# Shaping a minibinder against an MmcB family protein

The target is an MmcB family DNA repair protein from Algihabitans.

Target sequence: MRSSRQRHGLGAANETAPSLASNVTDHCDQPLTANRLTQEVTRGVARLFDAMGFASLPEVPLANGRRLDLLALGEGGALWAVEIKTSIADFRGDRKWPDYLEFCERLYFAVPLDFPQDILPMEQGLIVADAYDARILRNPGDRKLPAARRKALTLRFARLAAKRLLYGQPGYGQAG

Starting binder: MSLMEKVLELIKEFIKKMKKSDNKDKILIEEMEGQYEFLLQPVKNGRKFSDEALIKFAKNMEKIFKRFLKSQ

Here is the predicted structure of the unmutated complex.
Amino acid sequence: MRSSRQRHGLGAANETAPSLASNVTDHCDQPLTANRLTQEVTRGVARLFDAMGFASLPEVPLANGRRLDLLALGEGGALWAVEIKTSIADFRGDRKWPDYLEFCERLYFAVPLDFPQDILPMEQGLIVADAYDARILRNPGDRKLPAARRKALTLRFARLAAKRLLYGQPGYGQAG
Amino acid sequence: MSLMEKVLELIKEFIKKMKKSDNKDKILIEEMEGQYEFLLQPVKNGRKFSDEALIKFAKNMEKIFKRFLKSQ
Repeated sequence: MRSSRQRHGLGAANETAPSLASNVTDHCDQPLTANRLTQEVTRGVARLFDAMGFASLPEVPLANGRRLDLLALGEGGALWAVEIKTSIADFRGDRKWPDYLEFCERLYFAVPLDFPQDILPMEQGLIVADAYDARILRNPGDRKLPAARRKALTLRFARLAAKRLLYGQPGYGQAG
Repeated sequence: MSLMEKVLELIKEFIKKMKKSDNKDKILIEEMEGQYEFLLQPVKNGRKFSDEALIKFAKNMEKIFKRFLKSQ
């Protein structure tokens, strides 16, 4: 006998958008969280910077309205930016990366093994990475960061980190 | 030899030729050495890359070497 009310129509089959459990990156949860490859490169870069004594945060909003893929903060207050590129179209469609230069002392492009590295600006740094390892292939020149901007960005970094610790981890979004 | 081992040997030969050259572009030599070391870590740890990825990586290495030759 079929029970009253739609037992088979329970919301279980119609579960809404992916939950926190879908933070496991092996499954396709893509409309909101970005490219899996981007997440893998981000993880490798973050591990590299941690080993170098840097803290880092993904998806950092900047005062000019742009969003940086990764911002790293060194023990001496060094502020290094990373932009992650995973395909030619990703790089060629990006007209925004020069806007990050005023918010960092160094900018690195971070790419997977199979990215055509020669299309990237030679004046910026280059990192090769996957989920397990990363390596700085070349360093850019150091740029001066005005003291007021350094202070503001360091405060933004600290406040963003604290907020993400309160409401969820590791961050709210993915580079991408 | 596996494709990964063939690519590692290719890079090693590029580094050898770059270091013997009169052109001692230290920055390009160090970049090529970093590429070698990045690929070497998966071999030591048993991780693998697809053949397609390895071929694209080898093409990157050839482009670096060609850039080195042009800087003479």

All structures and outcomes here are predicted by computer rather than measured, and real binding may differ.

## Around the target's Leu113 and Asp130

Q: Would E37D, F49Y and F57A be a step backward for the starting binder?

A: No, a predicted step forward, and this becomes the baseline. In the binder's loop, Tyr49 keeps phenylalanine's contact with target Leu113, and its hydroxyl adds a hydrogen bond to target Asp130. The smaller Ala57 still reaches Leu113, while Asp37 only grazes target Arg135. The new bond plausibly helps, though the round does not isolate it.

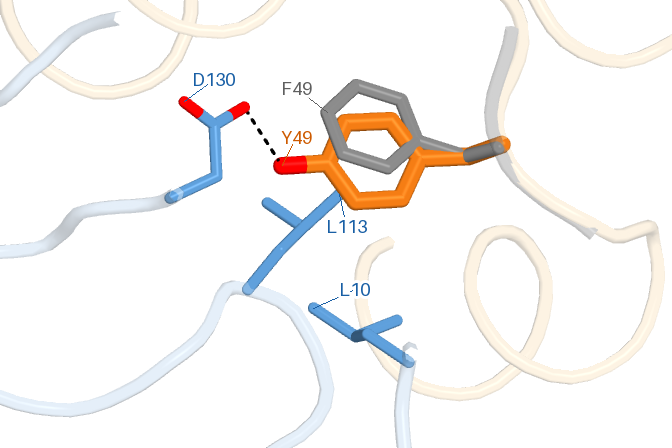
F49Y near target Leu113 and Asp130, with the old side chain gray, the new one orange and target residues blue. Each close-up shows one of several predicted models, with close polar atoms joined by dashes; a bond that most other predictions lack is treated as absent in the text.

Q: Is the interaction likely to be reinforced by E31D, F38L and Q41E?

A: No, it is likely to be badly undermined, and no reliable complex emerges. In the baseline, Phe38 on the binder's second helix lies across target Leu113, Val128, Ala129 and their neighbors. Leucine may cover too little of that patch, and Glu41 would bring negative charge near target Asp133.

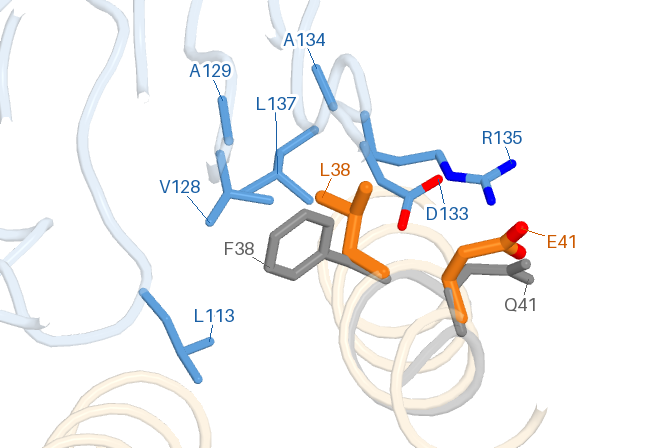
F38L and Q41E overlaid on the baseline pose, near target Val128, Asp133 and Arg135.

Q: Do Q35F, F38V and K63L do anything to binding at all?

A: Yes, they are predicted to weaken it greatly. Of Phe38's partners, Val38 keeps only target Arg135. Phe35 reaches target Leu113 and Val128 but cannot make glutamine's hydrogen bond to target Gln117. Leu63 gives up a salt bridge with target Asp118, and the binder shifts position.

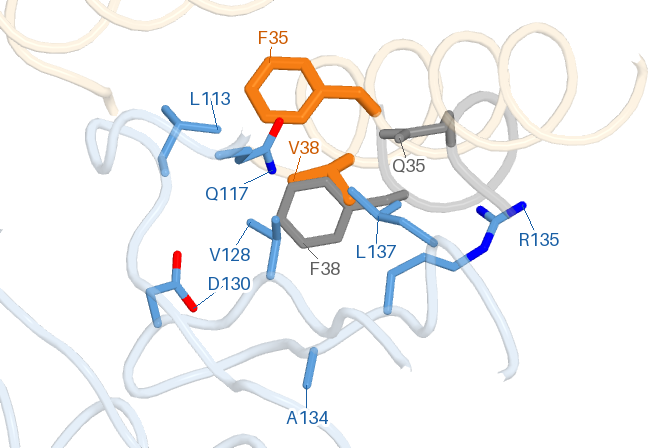
F38V and Q35F near target Leu113, Gln117, Val128 and Leu137.

Q: Does the G34D, Y49F and R67D variant bind less well than the baseline?

A: Yes, far less well in the prediction, which finds no dependable placement. Phe49 lacks the hydroxyl that bonded to target Asp130. Asp34 adds a side chain where glycine skimmed target Arg135 and Leu137, and Asp67 reverses the charge near target Arg138. Any of these could contribute.

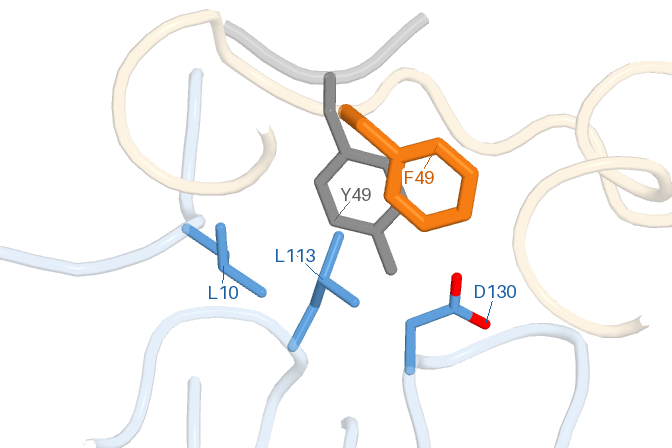
Y49F overlaid on the baseline pose, near target Leu113 and Asp130.

Q: True or false: compared with the baseline, E31Q, F38Y and N60W change binding very little.

A: False; predicted binding deteriorates sharply. Tyr38 keeps most of phenylalanine's contacts and hydrogen-bonds to target Asp130, while Gln31 bonds to target Gln117 and Arg138. On the binder's third helix, however, Trp60 replaces asparagine's bonds to the backbone of target Leu113, Phe115 and Gln117 with bonding to Asp114. New hydrogen bonds evidently need not mean a better design.

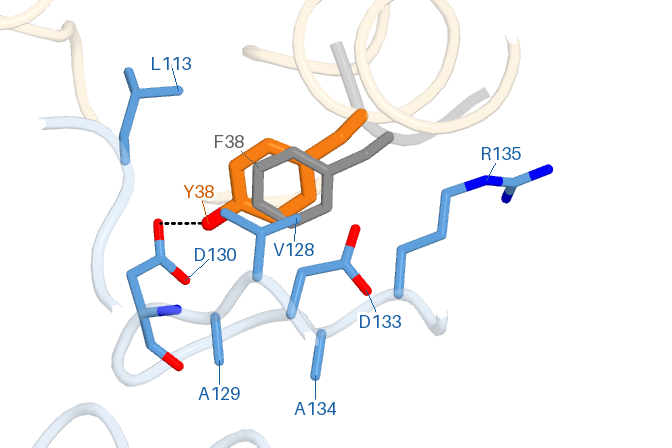
F38Y near target Leu113, Val128, Asp130 and Arg135.

## Along the binder's helices

Q: Which direction does binding move with E31W, Q35M and P42A?

A: Upward, by prediction, and this is the new baseline. Glu31 touched target Leu137 and formed a salt bridge with target Arg138. Trp31 packs against both, reaches Met122 and Leu126, and hydrogen-bonds to Gln117. Met35 gives up its own Gln117 bond but lies against target Val128 and Leu137. Covering this hydrophobic surface probably helps, although Ala42, which makes no lasting contact, could also steady the helix by replacing proline.

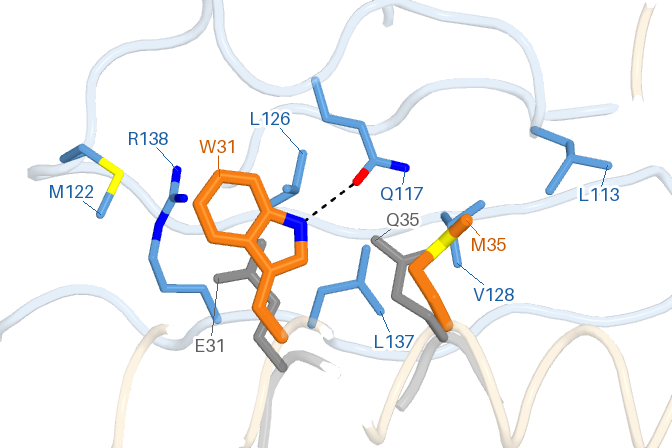
E31W and Q35M near target Gln117, Met122, Leu126, Val128 and Leu137.

Q: Would I27L, G34L and A53G be a step backward?

A: Yes, predicted binding worsens greatly, with no convincing complex. Binder Ile27 rested on target Arg138, while Gly34 and Ala53 hardly touched the target. Leucine at 34 may not fit where the helix passes target Arg135 and Leu137, and glycine at 53 may loosen the third helix.

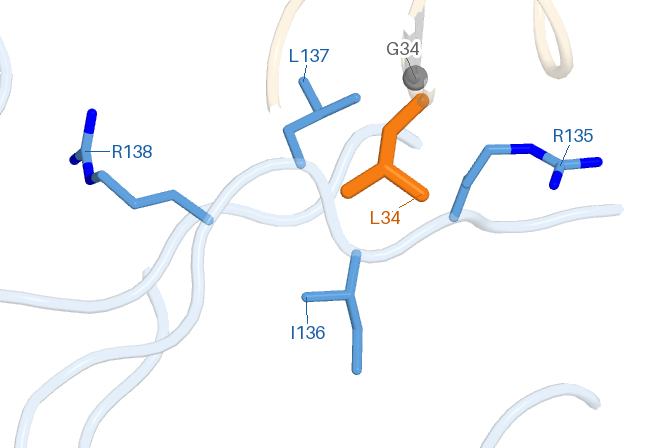
G34L overlaid on the baseline pose, near target Arg135 and Leu137.

Q: Are E30G, R47K and N60F likely to reinforce the interaction?

A: No, they are likely to undermine it severely. Binder Arg47 formed salt bridges with target Asp130 and Asp133 and rested on Tyr132. Lys47 keeps the charge but none of these interactions, perhaps because it lacks arginine's flat, forked tip. Phe60 cannot make asparagine's bonds to the target backbone, and Gly30, like the glutamate before it, only brushes target Leu137.

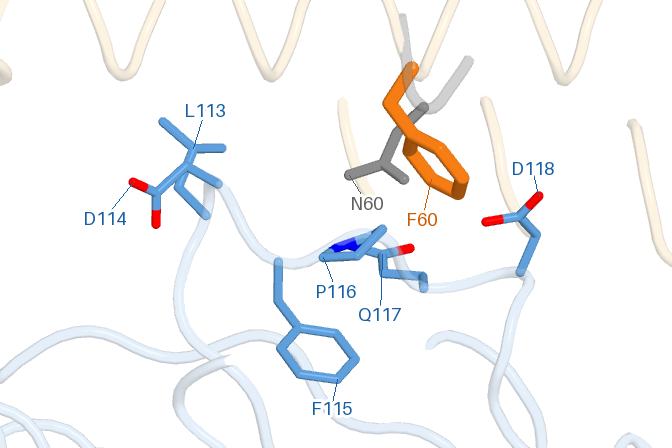
N60F near target Phe115, Gln117 and Asp118.

Q: Do L39Y, L54R and K56E affect binding at all?

A: Yes, they weaken it in the model. Tyr39 still touches target Leu113, Arg54 loses a marginal contact with it, and Glu56 still touches target Asp114. These contacts explain little, though an acid beside Asp114 may be unfavorable.

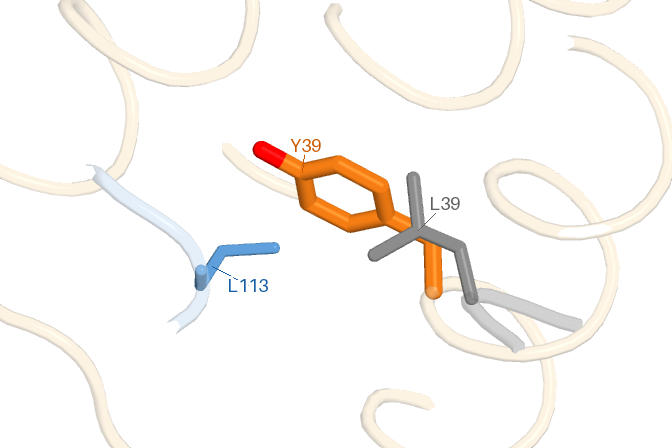
L39Y near target Leu113.

Q: Does the S21A, V43Y and I55L variant bind less well than the baseline?

A: No, it is predicted to bind about as well, and the baseline stays. None of these binder positions holds a contact with the target before or after, which probably explains the tolerance.

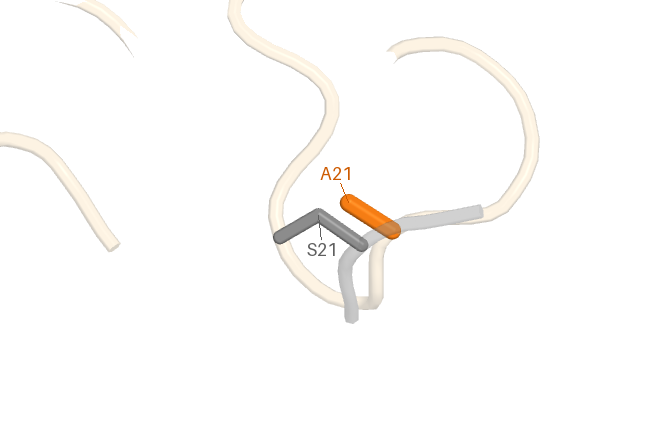
S21A, with no target residue close enough to draw.

## Facing the target's strands

Q: True or false: M35E, R47Q and M61H change binding very little.

A: False; predicted binding deteriorates greatly, leaving no trustworthy arrangement. Glu35 would set a charge against hydrophobic target Val128 and Leu137, and neutral Gln47 cannot form salt bridges with the two target aspartates. Binder Met61 had only grazed target Gln117.

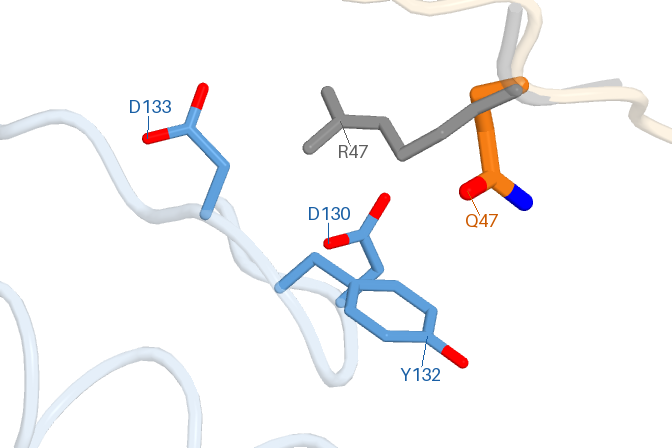
R47Q overlaid on the baseline pose, near target Asp130, Tyr132 and Asp133.

Q: Which way does binding move with G34R, F38A and Y49H?

A: Steeply downward in the model, which cannot place the binder with confidence. Ala38 removes the central ring, Arg34 adds bulk and positive charge near target Arg135, and His49 may be too short to bond to target Asp130. Their shares cannot be separated.

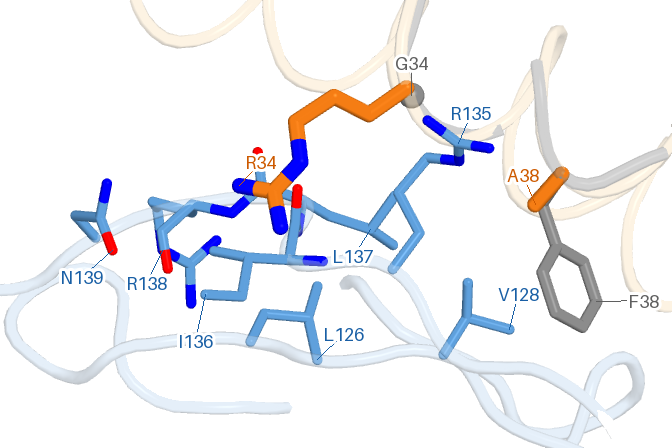
F38A and G34R overlaid on the baseline pose, near target Val128, Arg135 and Leu137.

Q: Would I27V, F38W and N60D be a step backward?

A: Yes, binding is predicted to worsen. Trp38 keeps all of phenylalanine's partners except target Leu113, and Val27 still touches target Arg138. Asp60 retains bonding to the target's Gln117 backbone but loses Phe115, and sits near the like charge of Asp118. Binder Lys63 also loses its salt bridge.

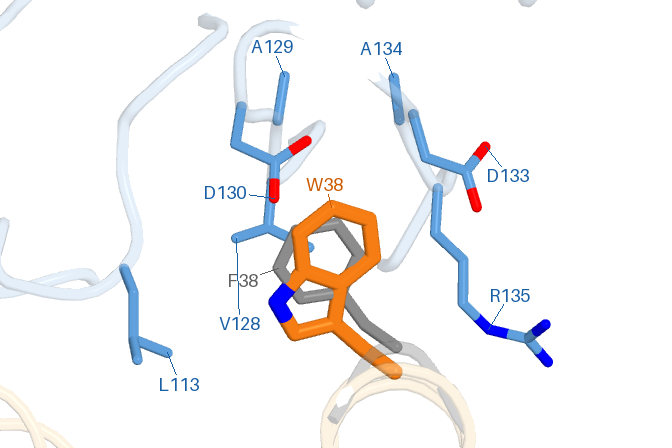
F38W near target Leu113, Val128 and Arg135.

Q: Is the interaction likely to be reinforced by F38L, Q41K and L54K?

A: No, it is likely to be heavily undermined. Lys41 gains a salt bridge with target Asp133, but Leu38 touches only target Val128 and Arg135. Binder Met35 slips off Val128, and Lys54 makes no stable contact. The new charge pair apparently cannot make up for the lost packing.

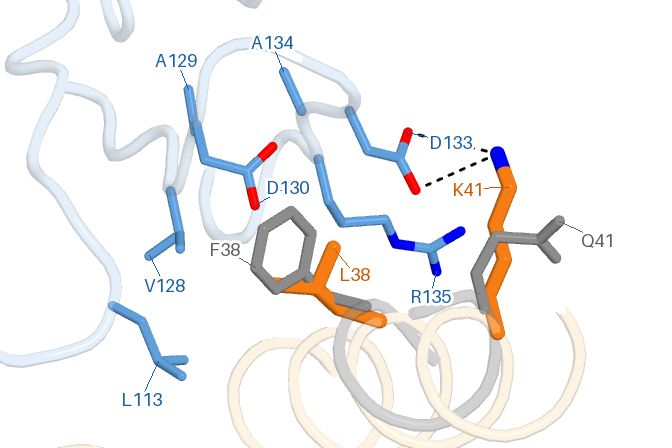
F38L and Q41K near target Val128, Asp133 and Arg135.

## Around the target's Asp114 to Asp118

Q: Do W31Q, K56N and A57S do anything to binding?

A: Not really; the prediction is neutral, and the baseline stands. Gln31 loses target Met122 but still touches Leu126 and Leu137, and hydrogen-bonds to Gln117 and Arg138, which may compensate. Asn56 eases away from target Asp114, and Ser57 stays against target Leu113. Binder Asn60 swaps its Gln117 backbone bond for one to Asp114, and Lys63 loses its salt bridge, with no evident net cost.

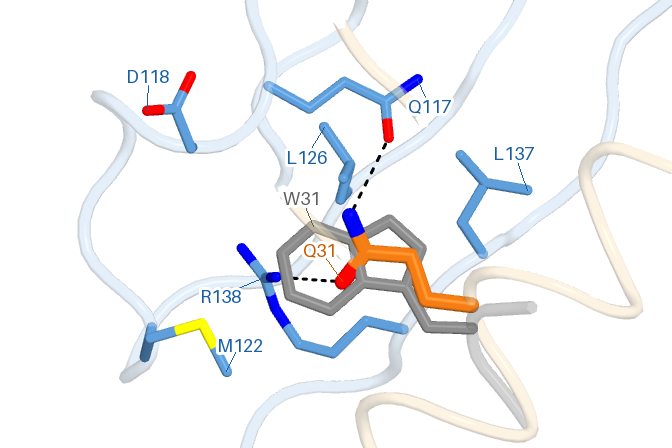
W31Q near target Gln117, Met122, Leu137 and Arg138.

Q: Does the F38I, R47Q and K56D variant bind less well than the baseline?

A: Yes, it is expected to bind far less well, and no credible complex forms. Branched Ile38 probably cannot mimic a flat ring, Gln47 removes the charge that paired with target Asp130 and Asp133, and Asp56 would face the like-charged target Asp114.

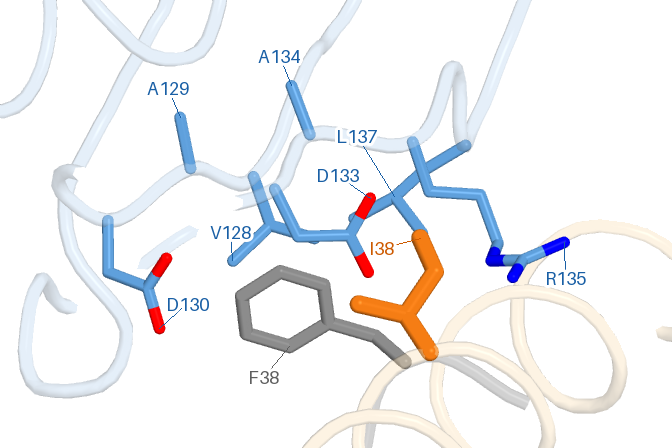
F38I overlaid on the baseline pose, near target Val128, Ala129 and Arg135.

Q: True or false: D37P, R47N and N60S change binding very little.

A: False; modelled binding deteriorates. Asn47 loses all of arginine's contacts. Ser60 keeps bonding to the target's Gln117 backbone but not to Phe115, and the salt bridge from binder Lys63 disappears. Pro37 still touches target Arg135, though it may strain the helix.

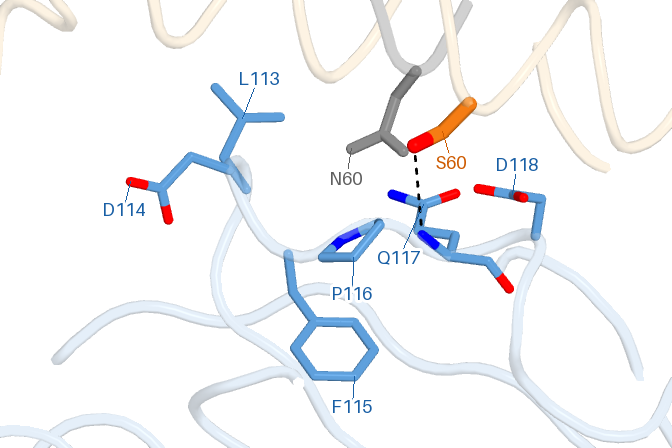
N60S near target Phe115, Pro116 and Gln117.

Q: Which direction does binding move with I27V, K56A and K63R?

A: Nowhere; predicted binding stays about flat, so the baseline is kept. Val27 still meets target Arg138, Ala56 still touches target Asp114, and Arg63 preserves the salt bridge with target Asp118.

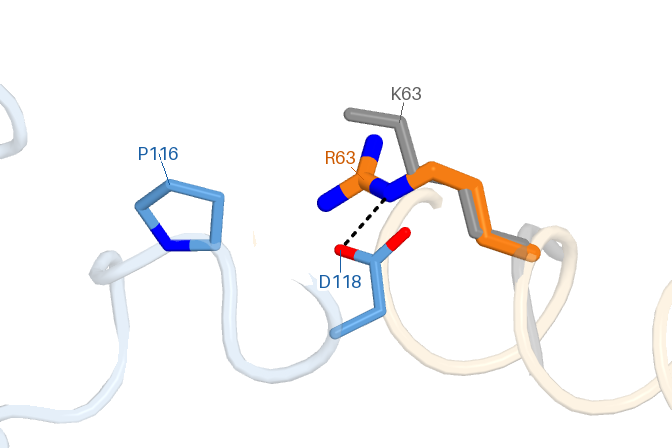
K63R near target Pro116 and Asp118.

## The whole interface

The best design carries E37D, F49Y and F57A from round 1 and E31W, Q35M and P42A from round 6. It is predicted to bind far better than the start, with a confidently modelled interface.

Final binder: MSLMEKVLELIKEFIKKMKKSDNKDKILIEWMEGMYDFLLQAVKNGRKYSDEALIKAAKNMEKIFKRFLKSQ

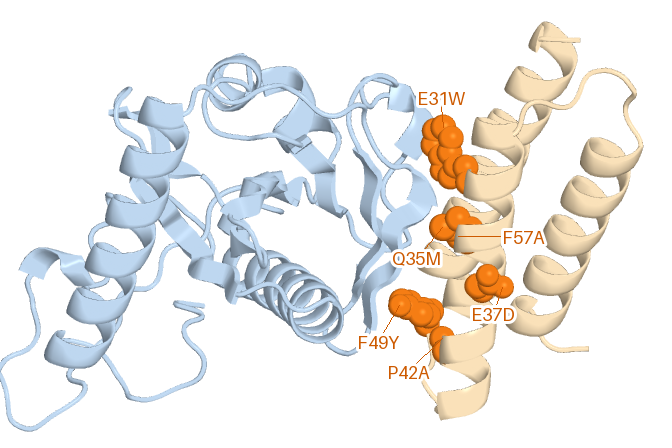
The final complex, with the target pale blue, the binder pale orange and side chains that differ from the start as orange spheres.

Because substitutions came in threes, preferences at single positions are inferences. The predictions favor binder Phe38 on the target patch around Leu113, Val128 and Ala129; every variant replacing it fared worse, even with another aromatic ring. They favor Arg47 and Tyr49 in the binder's loop, offering charge and a hydroxyl to target Asp130, with the arginine also reaching Asp133. They also favor Asn60, a compact, neutral amide that bonds to the target backbone around Phe115.

Near target Leu137, the models prefer hydrophobic methionine at binder position 35 and accept tryptophan or glutamine at 31, both of which combine packing with hydrogen bonding. Lysine or arginine suits position 63, though its salt bridge appears dispensable. The predictions argue against any bulk at binder Gly34, smaller aliphatic residues at 38, large rings at 60, and acids at 35, 56 or 60.